# Designing a minibinder for an OmpR family regulator

The target is a DNA-binding response regulator of the OmpR family, from Actinomycetes.

Target sequence: MRALLRRHDDGPPTLDLGERWLDVAGRRVVGGAEGPVELSGRECQLLHLFASHPRHVLTRDELRRRVFEDADSPGAVDTYVYYLRRKLGRGVVRTVRGLGYQMGSA

Starting binder: SEEAKEEFKKLSERMEETMDRFMRVYDESDDEEPSESLEEQIRLVDENIEIAEEYIRLAEKNGLNTESAKKNLSDLKKMKKMVEAALAQ

Every structure and binding effect we discuss is a computed prediction, and nothing has been measured.

## Round 1: S12->Y

We begin in the binder's first helix, where S12 just grazes the target's P74. Putting tyrosine here is expected to leave affinity about the same. The ring does settle against P74, but that extra contact seems worth little, so we keep serine.

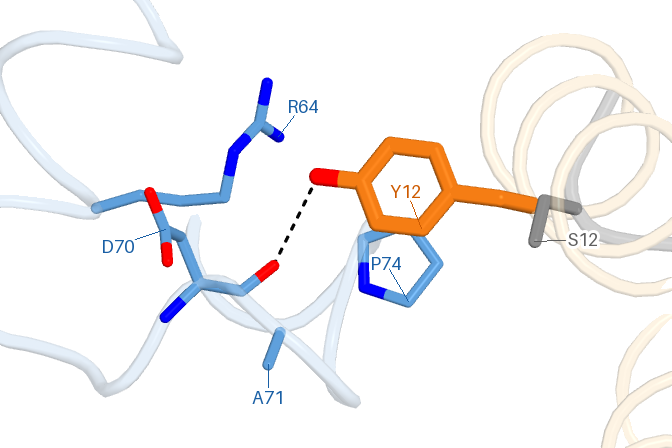
S12->Y near the target's R64 and P74, with the old side chain gray, the new one orange and target residues blue. In every panel, a dashed line is a polar contact in that particular model; only those that persist from model to model count as bonds in the text.

## Round 2: M79->S

Now take the binder's third helix, where M79 lies against the target's T79 and Y82. With serine, the design is expected to be a much weaker binder. Serine still reaches Y82 but loses T79, and the binder's M82 also lets go of Y82. A short polar group probably cannot fill the space that methionine occupies. M79 stays.

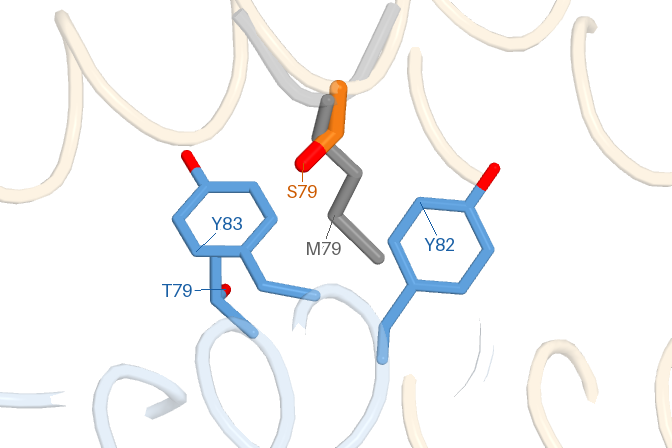
M79->S with the target's T79, Y82 and Y83.

## Round 3: S12->G + M15->H + E16->F + S29->K

The binder's S12, M15 and E16 gather around the target's P74, while S29 makes a backbone hydrogen bond with the target's R90. Together, these swaps are computed to be strongly unfavorable. The P74 contacts survive, and F16 reaches the target's R60, but K29 puts a positive charge beside R90. Repulsion is a plausible culprit, though we cannot separate the swaps. We keep none.

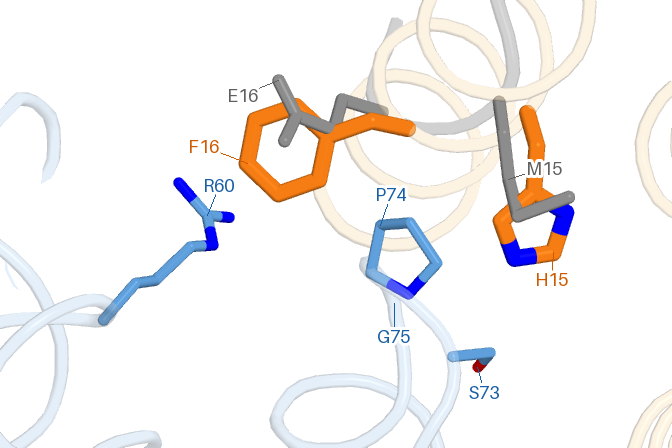
E16->F and M15->H near the target's R60, P74 and G75.

## Round 4: D30->G

In the loop after the binder's first helix, D30 only brushes the target's R90. Glycine here is expected to enhance affinity. Its backbone hydrogen bonds to R90, and the binder's M23 gains contact with the target's Y82. Why would removing a side chain help? Glycine allows backbone angles that other residues resist, which may let the loop fit around the arginine. This becomes the best design so far.

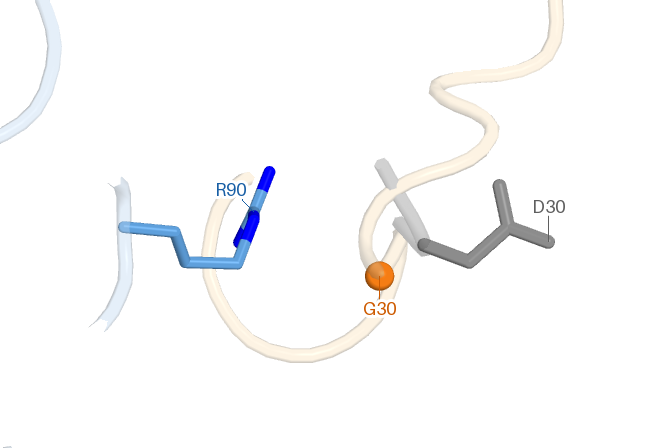
D30->G beside the target's R90.

## Round 5: D31->E

Next door, the binder's D31 forms a salt bridge with the target's R90. Lengthening it to glutamate is computed to be roughly neutral. E31 rests against R90 without the bridge, perhaps trading one useful contact for another. We stay with D31.

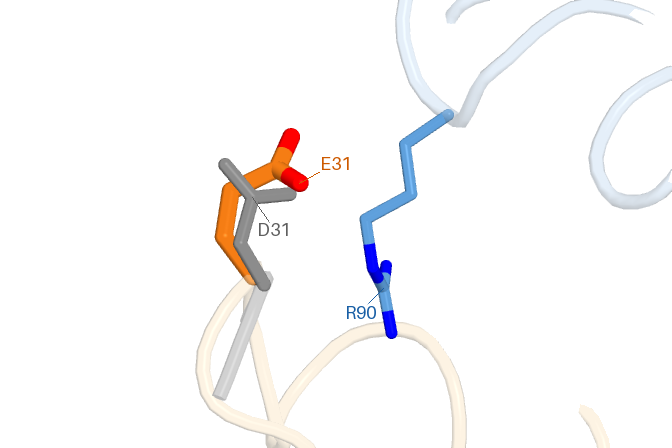
D31->E beside the target's R90.

## Round 6: S12->A + M19->A + D20->S

Along the binder's first helix, S12 touches the target's P74, M19 touches its D78, and D20 forms a salt bridge with its R60. Trimming all three is expected to make little difference to affinity. The alanines keep their predecessors' partners, while S20 hardly reaches R60. In this setting the bridge looks dispensable, unless the other swaps offset its loss. The best design so far is unchanged.

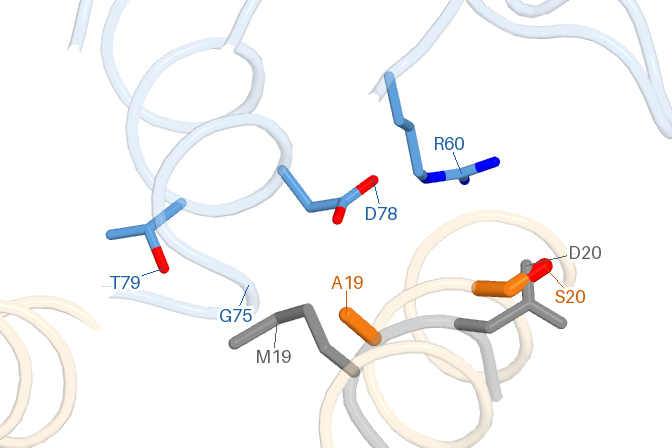
M19->A and D20->S near the target's R60 and D78.

## Round 7: K78->G

The binder's K78, in the third helix, leans on the target's Y83. With glycine, we expect a binder of about equal strength. Contact with Y83 mostly disappears, which suggests that this lysine contributes little. We leave it in place.

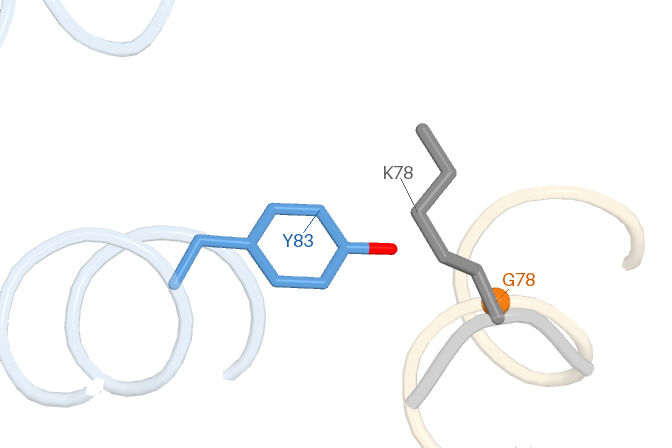
K78->G beside the target's Y83.

## Round 8: M15->Q + M19->A + N48->F

Here the binder's M15 skims the target's P74, M19 meets its D78, and N48, in the second helix, has no lasting partner on the target. The combination is computed to be favorable, and we carry it forward.

Q15 lies against the target's P74 and G75 and hydrogen bonds to D78, something an amide does far better than methionine. A19 still touches D78, and F48 stays clear of the target. The binder's D20 also gains contacts with the target's R97 and G98. The polar side chain and a resettled helix may both help, but no swap can take sole credit.

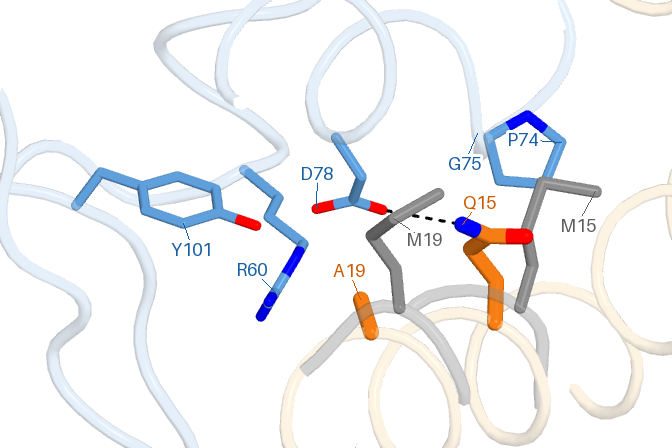
M15->Q and M19->A near the target's P74, G75 and D78, with the old binder laid onto the new pose.

## Round 9: E16->R + Y26->R + S68->G

The binder's E16 rests on the target's R60. Y26 nestles among the target's Y82, R85, R86 and R90, and S68 hydrogen bonds to the target's D72. This set is expected to reduce affinity sharply, and we drop it. The prediction finds no reliable placement for the binder, so we have no new contacts to read. Bringing arginines up to an arginine-rich surface could well cause repulsion.

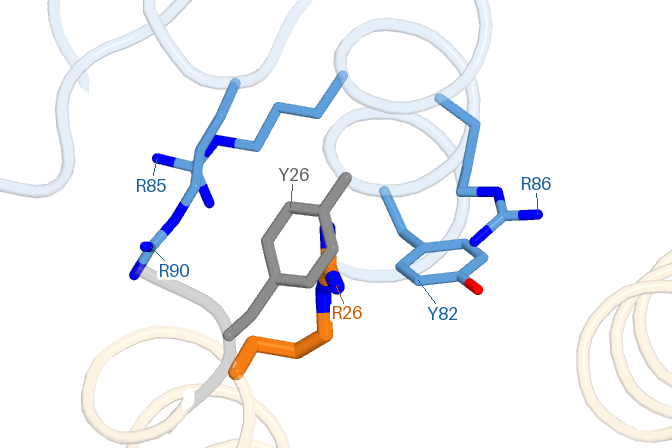
Y26->R among the target's Y82, R85, R86 and R90.

## Round 10: D27->S

Near the end of the binder's first helix, D27 forms a salt bridge with the target's R85. The serine variant is expected to be a far weaker binder. S27, shorter and uncharged, finds no stable partner on the target. Since nothing else is swapped, we can reasonably infer that this bridge matters. D27 stays.

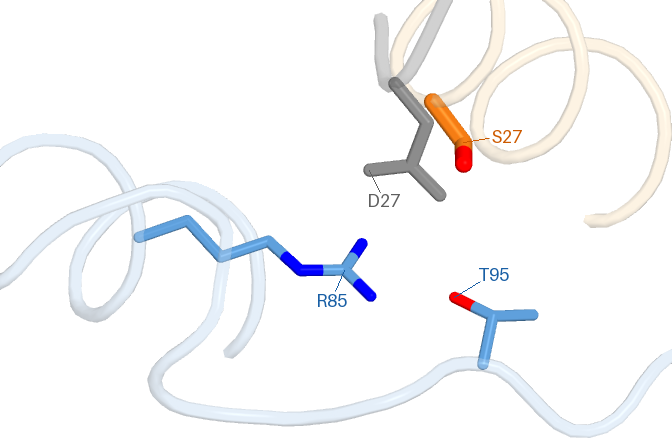
D27->S near the target's R85 and T95.

## Round 11: E16->L + Y26->H + D27->E + D75->E

The binder's E16 touches the target's R60, Y26 sits between the target's Y82 and nearby arginines, and D27 pairs with R85. The binder's D75 hydrogen bonds to the target's Y80 and Y83. The computed effect is highly unfavorable, so we move on without these swaps.

L16 keeps R60, but H26 holds only Y82 and R90. E27 hydrogen bonds to the target's T95 and gives up R85, while E75 scarcely meets its tyrosines. Both acids keep their charge, so reach may matter too, although the blame cannot be assigned.

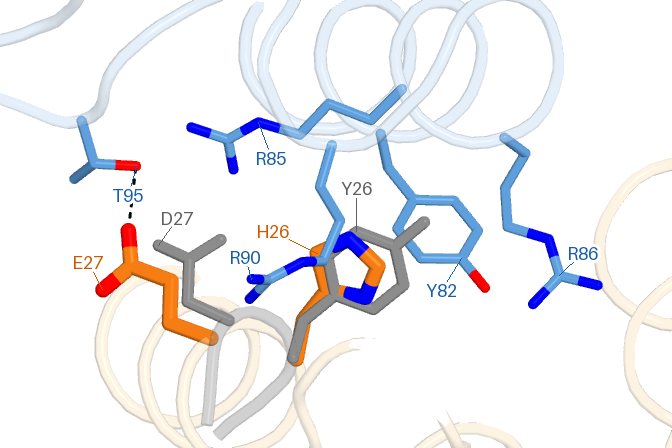
Y26->H and D27->E near the target's Y82, R85, R90 and T95.

## Round 12: Q15->N + E16->H + Y26->H

The binder's Q15 hydrogen bonds to the target's D78, E16 lies against R60, and Y26 contacts Y82 and the neighboring arginines. Affinity is expected to hold about steady. N15 preserves the D78 bond, H16 still meets R60, and H26 touches Y82, R85 and R90, hydrogen bonding to R85. So histidine can apparently serve at 26, and is unlikely to explain the previous round by itself. We keep the existing design.

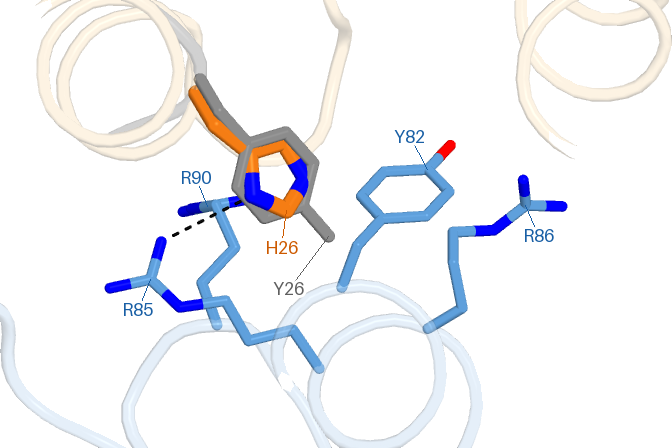
Y26->H among the target's Y82, R85, R86 and R90.

## Round 13: M23->V + S68->L + N72->L + M79->L

The binder's M23 fits against the target's V81, Y82, T95 and Y101, and M79 against T79 and Y82. Its S68 hydrogen bonds to the target's D72, and its N72 to S73 and T79. These swaps are expected to reduce affinity greatly, and no convincing complex emerges. Leucine side chains cannot make those hydrogen bonds, and branched residues may fit poorly where flexible methionines sit, but these are guesses. We discard the set.

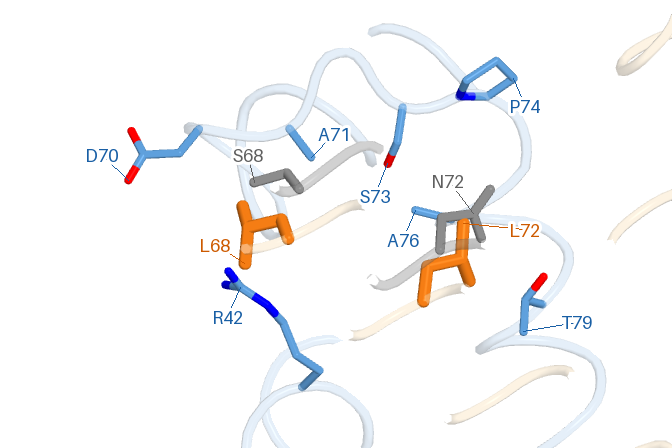
N72->L and S68->L near the target's A71, S73 and T79.

## Round 14: D20->S

The binder's D20 now pairs with the target's R60, touches R97 and hydrogen bonds to the backbone of G98. Serine on its own is computed to be very unfavorable. S20 loses hold of the target, and the binder's Q15 loses its bond to D78.

Remember that this swap was tolerated within round 6. Since round 8, D20 has had more partners, so its value probably depends on how the helix sits. We retain it.

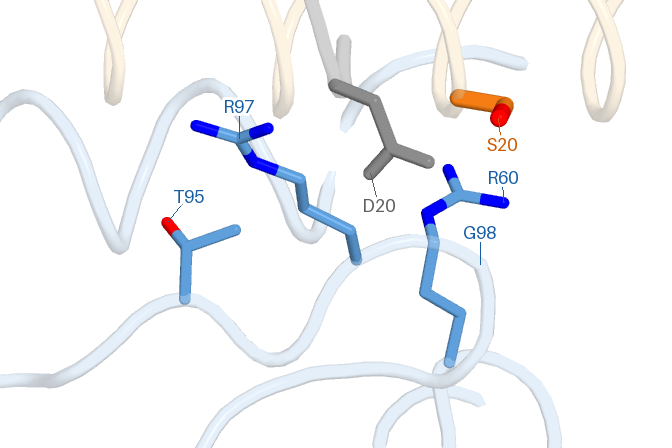
D20->S near the target's R60, R97 and G98.

## Round 15: E16->D + S68->T + L76->Y + K78->P

The binder's E16 meets the target's R60, and S68 bonds to D72. L76 and K78 lie just within reach of the target's T79 and Y83, respectively. Overall, the computed effect is close to neutral. D16 gains a salt bridge with the target's R64 but also approaches its negative D61, and these may cancel. T68 touches the target's A71 and D72 without the hydrogen bond, while Y76 and P78 stay marginal. Nothing carries forward.

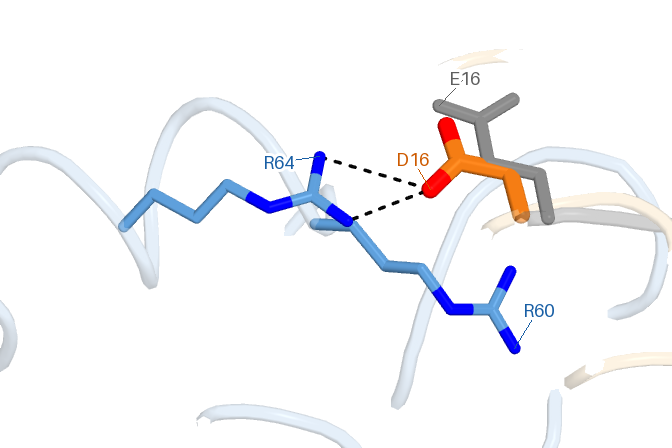
E16->D near the target's R60 and R64.

## Round 16: Q15->H + E33->W + Y55->T + M79->Y

The binder's Q15 bonds to the target's D78, and the loop residue E33 forms salt bridges with R86 and R90. The binder's Y55 covers the target's S73 and P74, while M79 meets T79 and Y82. We expect a much weaker binder from this combination, and its position on the target is uncertain. Tryptophan removes a charge that suits the arginines, and tyrosine may crowd position 79, but any of the swaps could contribute. We set them aside.

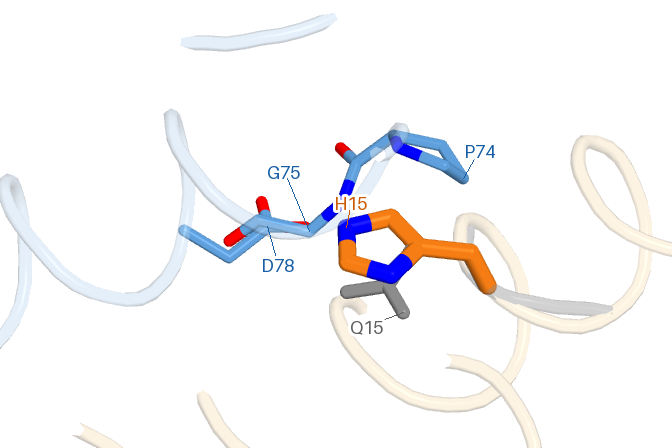
Q15->H near the target's P74, G75 and D78, with the variant laid onto the earlier design's pose.

## Round 17: A69->G

In the binder's third helix, A69 makes only glancing contact with the target's A71 and S73. Glycine is expected to leave affinity essentially unchanged. It still grazes S73, and the binder's Y55 picks up hydrogen bonds to the nearby target backbone. The methyl group seems to matter little, and A69 remains.

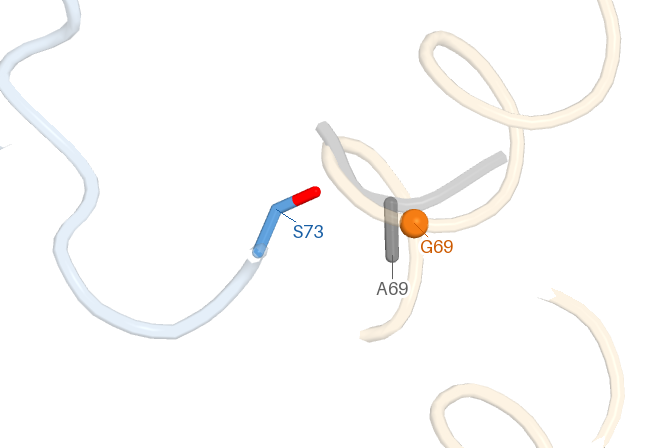
A69->G beside the target's S73.

## Round 18: D31->E + E47->Q + E67->T + K78->R

The binder's D31 pairs with the target's R90, and K78 lightly touches Y83. The binder's E47 and E67 have no persistent contact with the target. These swaps are expected to enhance affinity, giving us a new best design so far.

E31 keeps the salt bridge, R78 lies against Y83, and the binder's D75 gains contact with the target's Y80. Arginine's flat, charged end suits an aromatic ring, which may help. But no swap is isolated here: D31->E alone was neutral earlier, and contacts reveal no role for Q47 or T67.

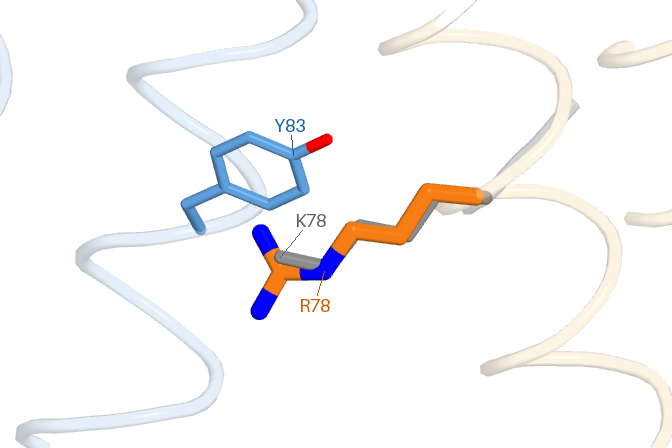
K78->R beside the target's Y83.

## Round 19: D20->N + E33->K + R78->I + M82->K

The binder's D20 pairs with the target's R60, and E33 with R86 and R90. R78 touches the target's Y83, and M82 fits among Y82, Y83 and R86. The result is computed to be strongly unfavorable. N20, K33 and K82 only brush the target, and I78 loses touch. Removing acids and adding lysines near arginines probably spoils the charge match, though the swaps cannot be judged separately. We keep none.

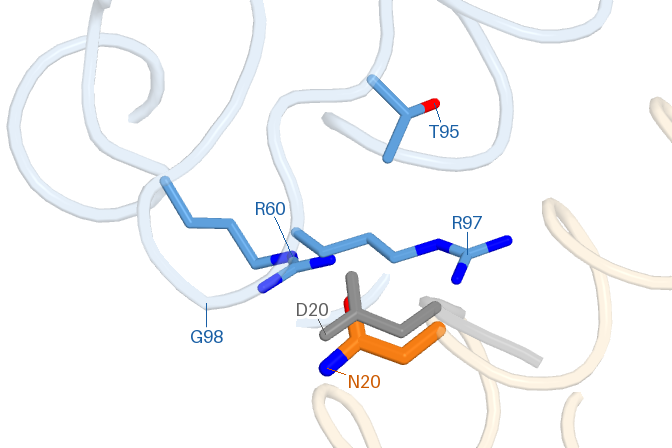
D20->N near the target's R60, R97 and G98.

## What this target wants

The best design overall comes from round 18 and carries M15->Q + M19->A + D30->G + D31->E + E47->Q + N48->F + E67->T + K78->R. It is expected to be a far stronger binder than the starting design, and its interface is predicted with confidence.

Final binder: SEEAKEEFKKLSERQEETADRFMRVYDESGEEEPSESLEEQIRLVDQFIEIAEEYIRLAEKNGLNTTSAKKNLSDLKRMKKMVEAALAQ

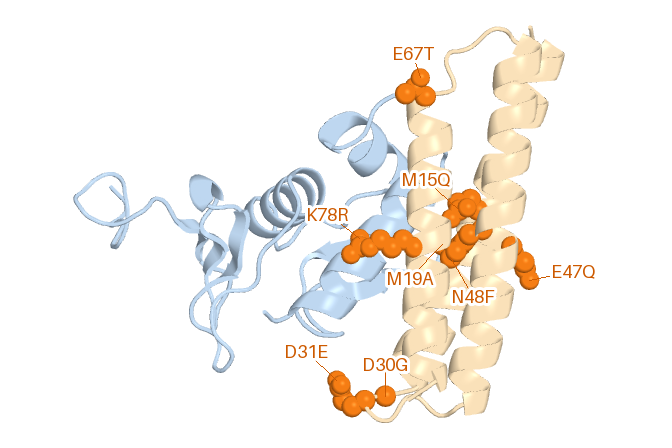
The final complex, with the target pale blue, the binder pale orange and side chains that differ from the start as orange spheres.

First, the predictions favor acids facing the target's arginines. The clearest cases are the binder's D27 with R85 and, in the later designs, D20 with R60. The binder's E31 and E33 surround the target's R90, and glycine at 30 lets the backbone join in.

Second, they favor substantial nonpolar or aromatic side chains around the target's Y82. The binder's M79 has the most direct support, with F22, M23, Y26 and M82 completing the patch. Histidine can be tolerated at 26.

Third, the favored design offers hydrogen bonds to the target's polar groups: Q15 to D78, Y55 and N72 to the loop around S73, and D75 to Y80. Evidence for these comes only from contacts and grouped swaps. Binder positions 12, 69 and 78 look more forgiving.

What should we avoid? The predictions argue against shrinking the binder's D20, D27 or M79 to serine and, less directly, against placing positive charges beside the target's arginines.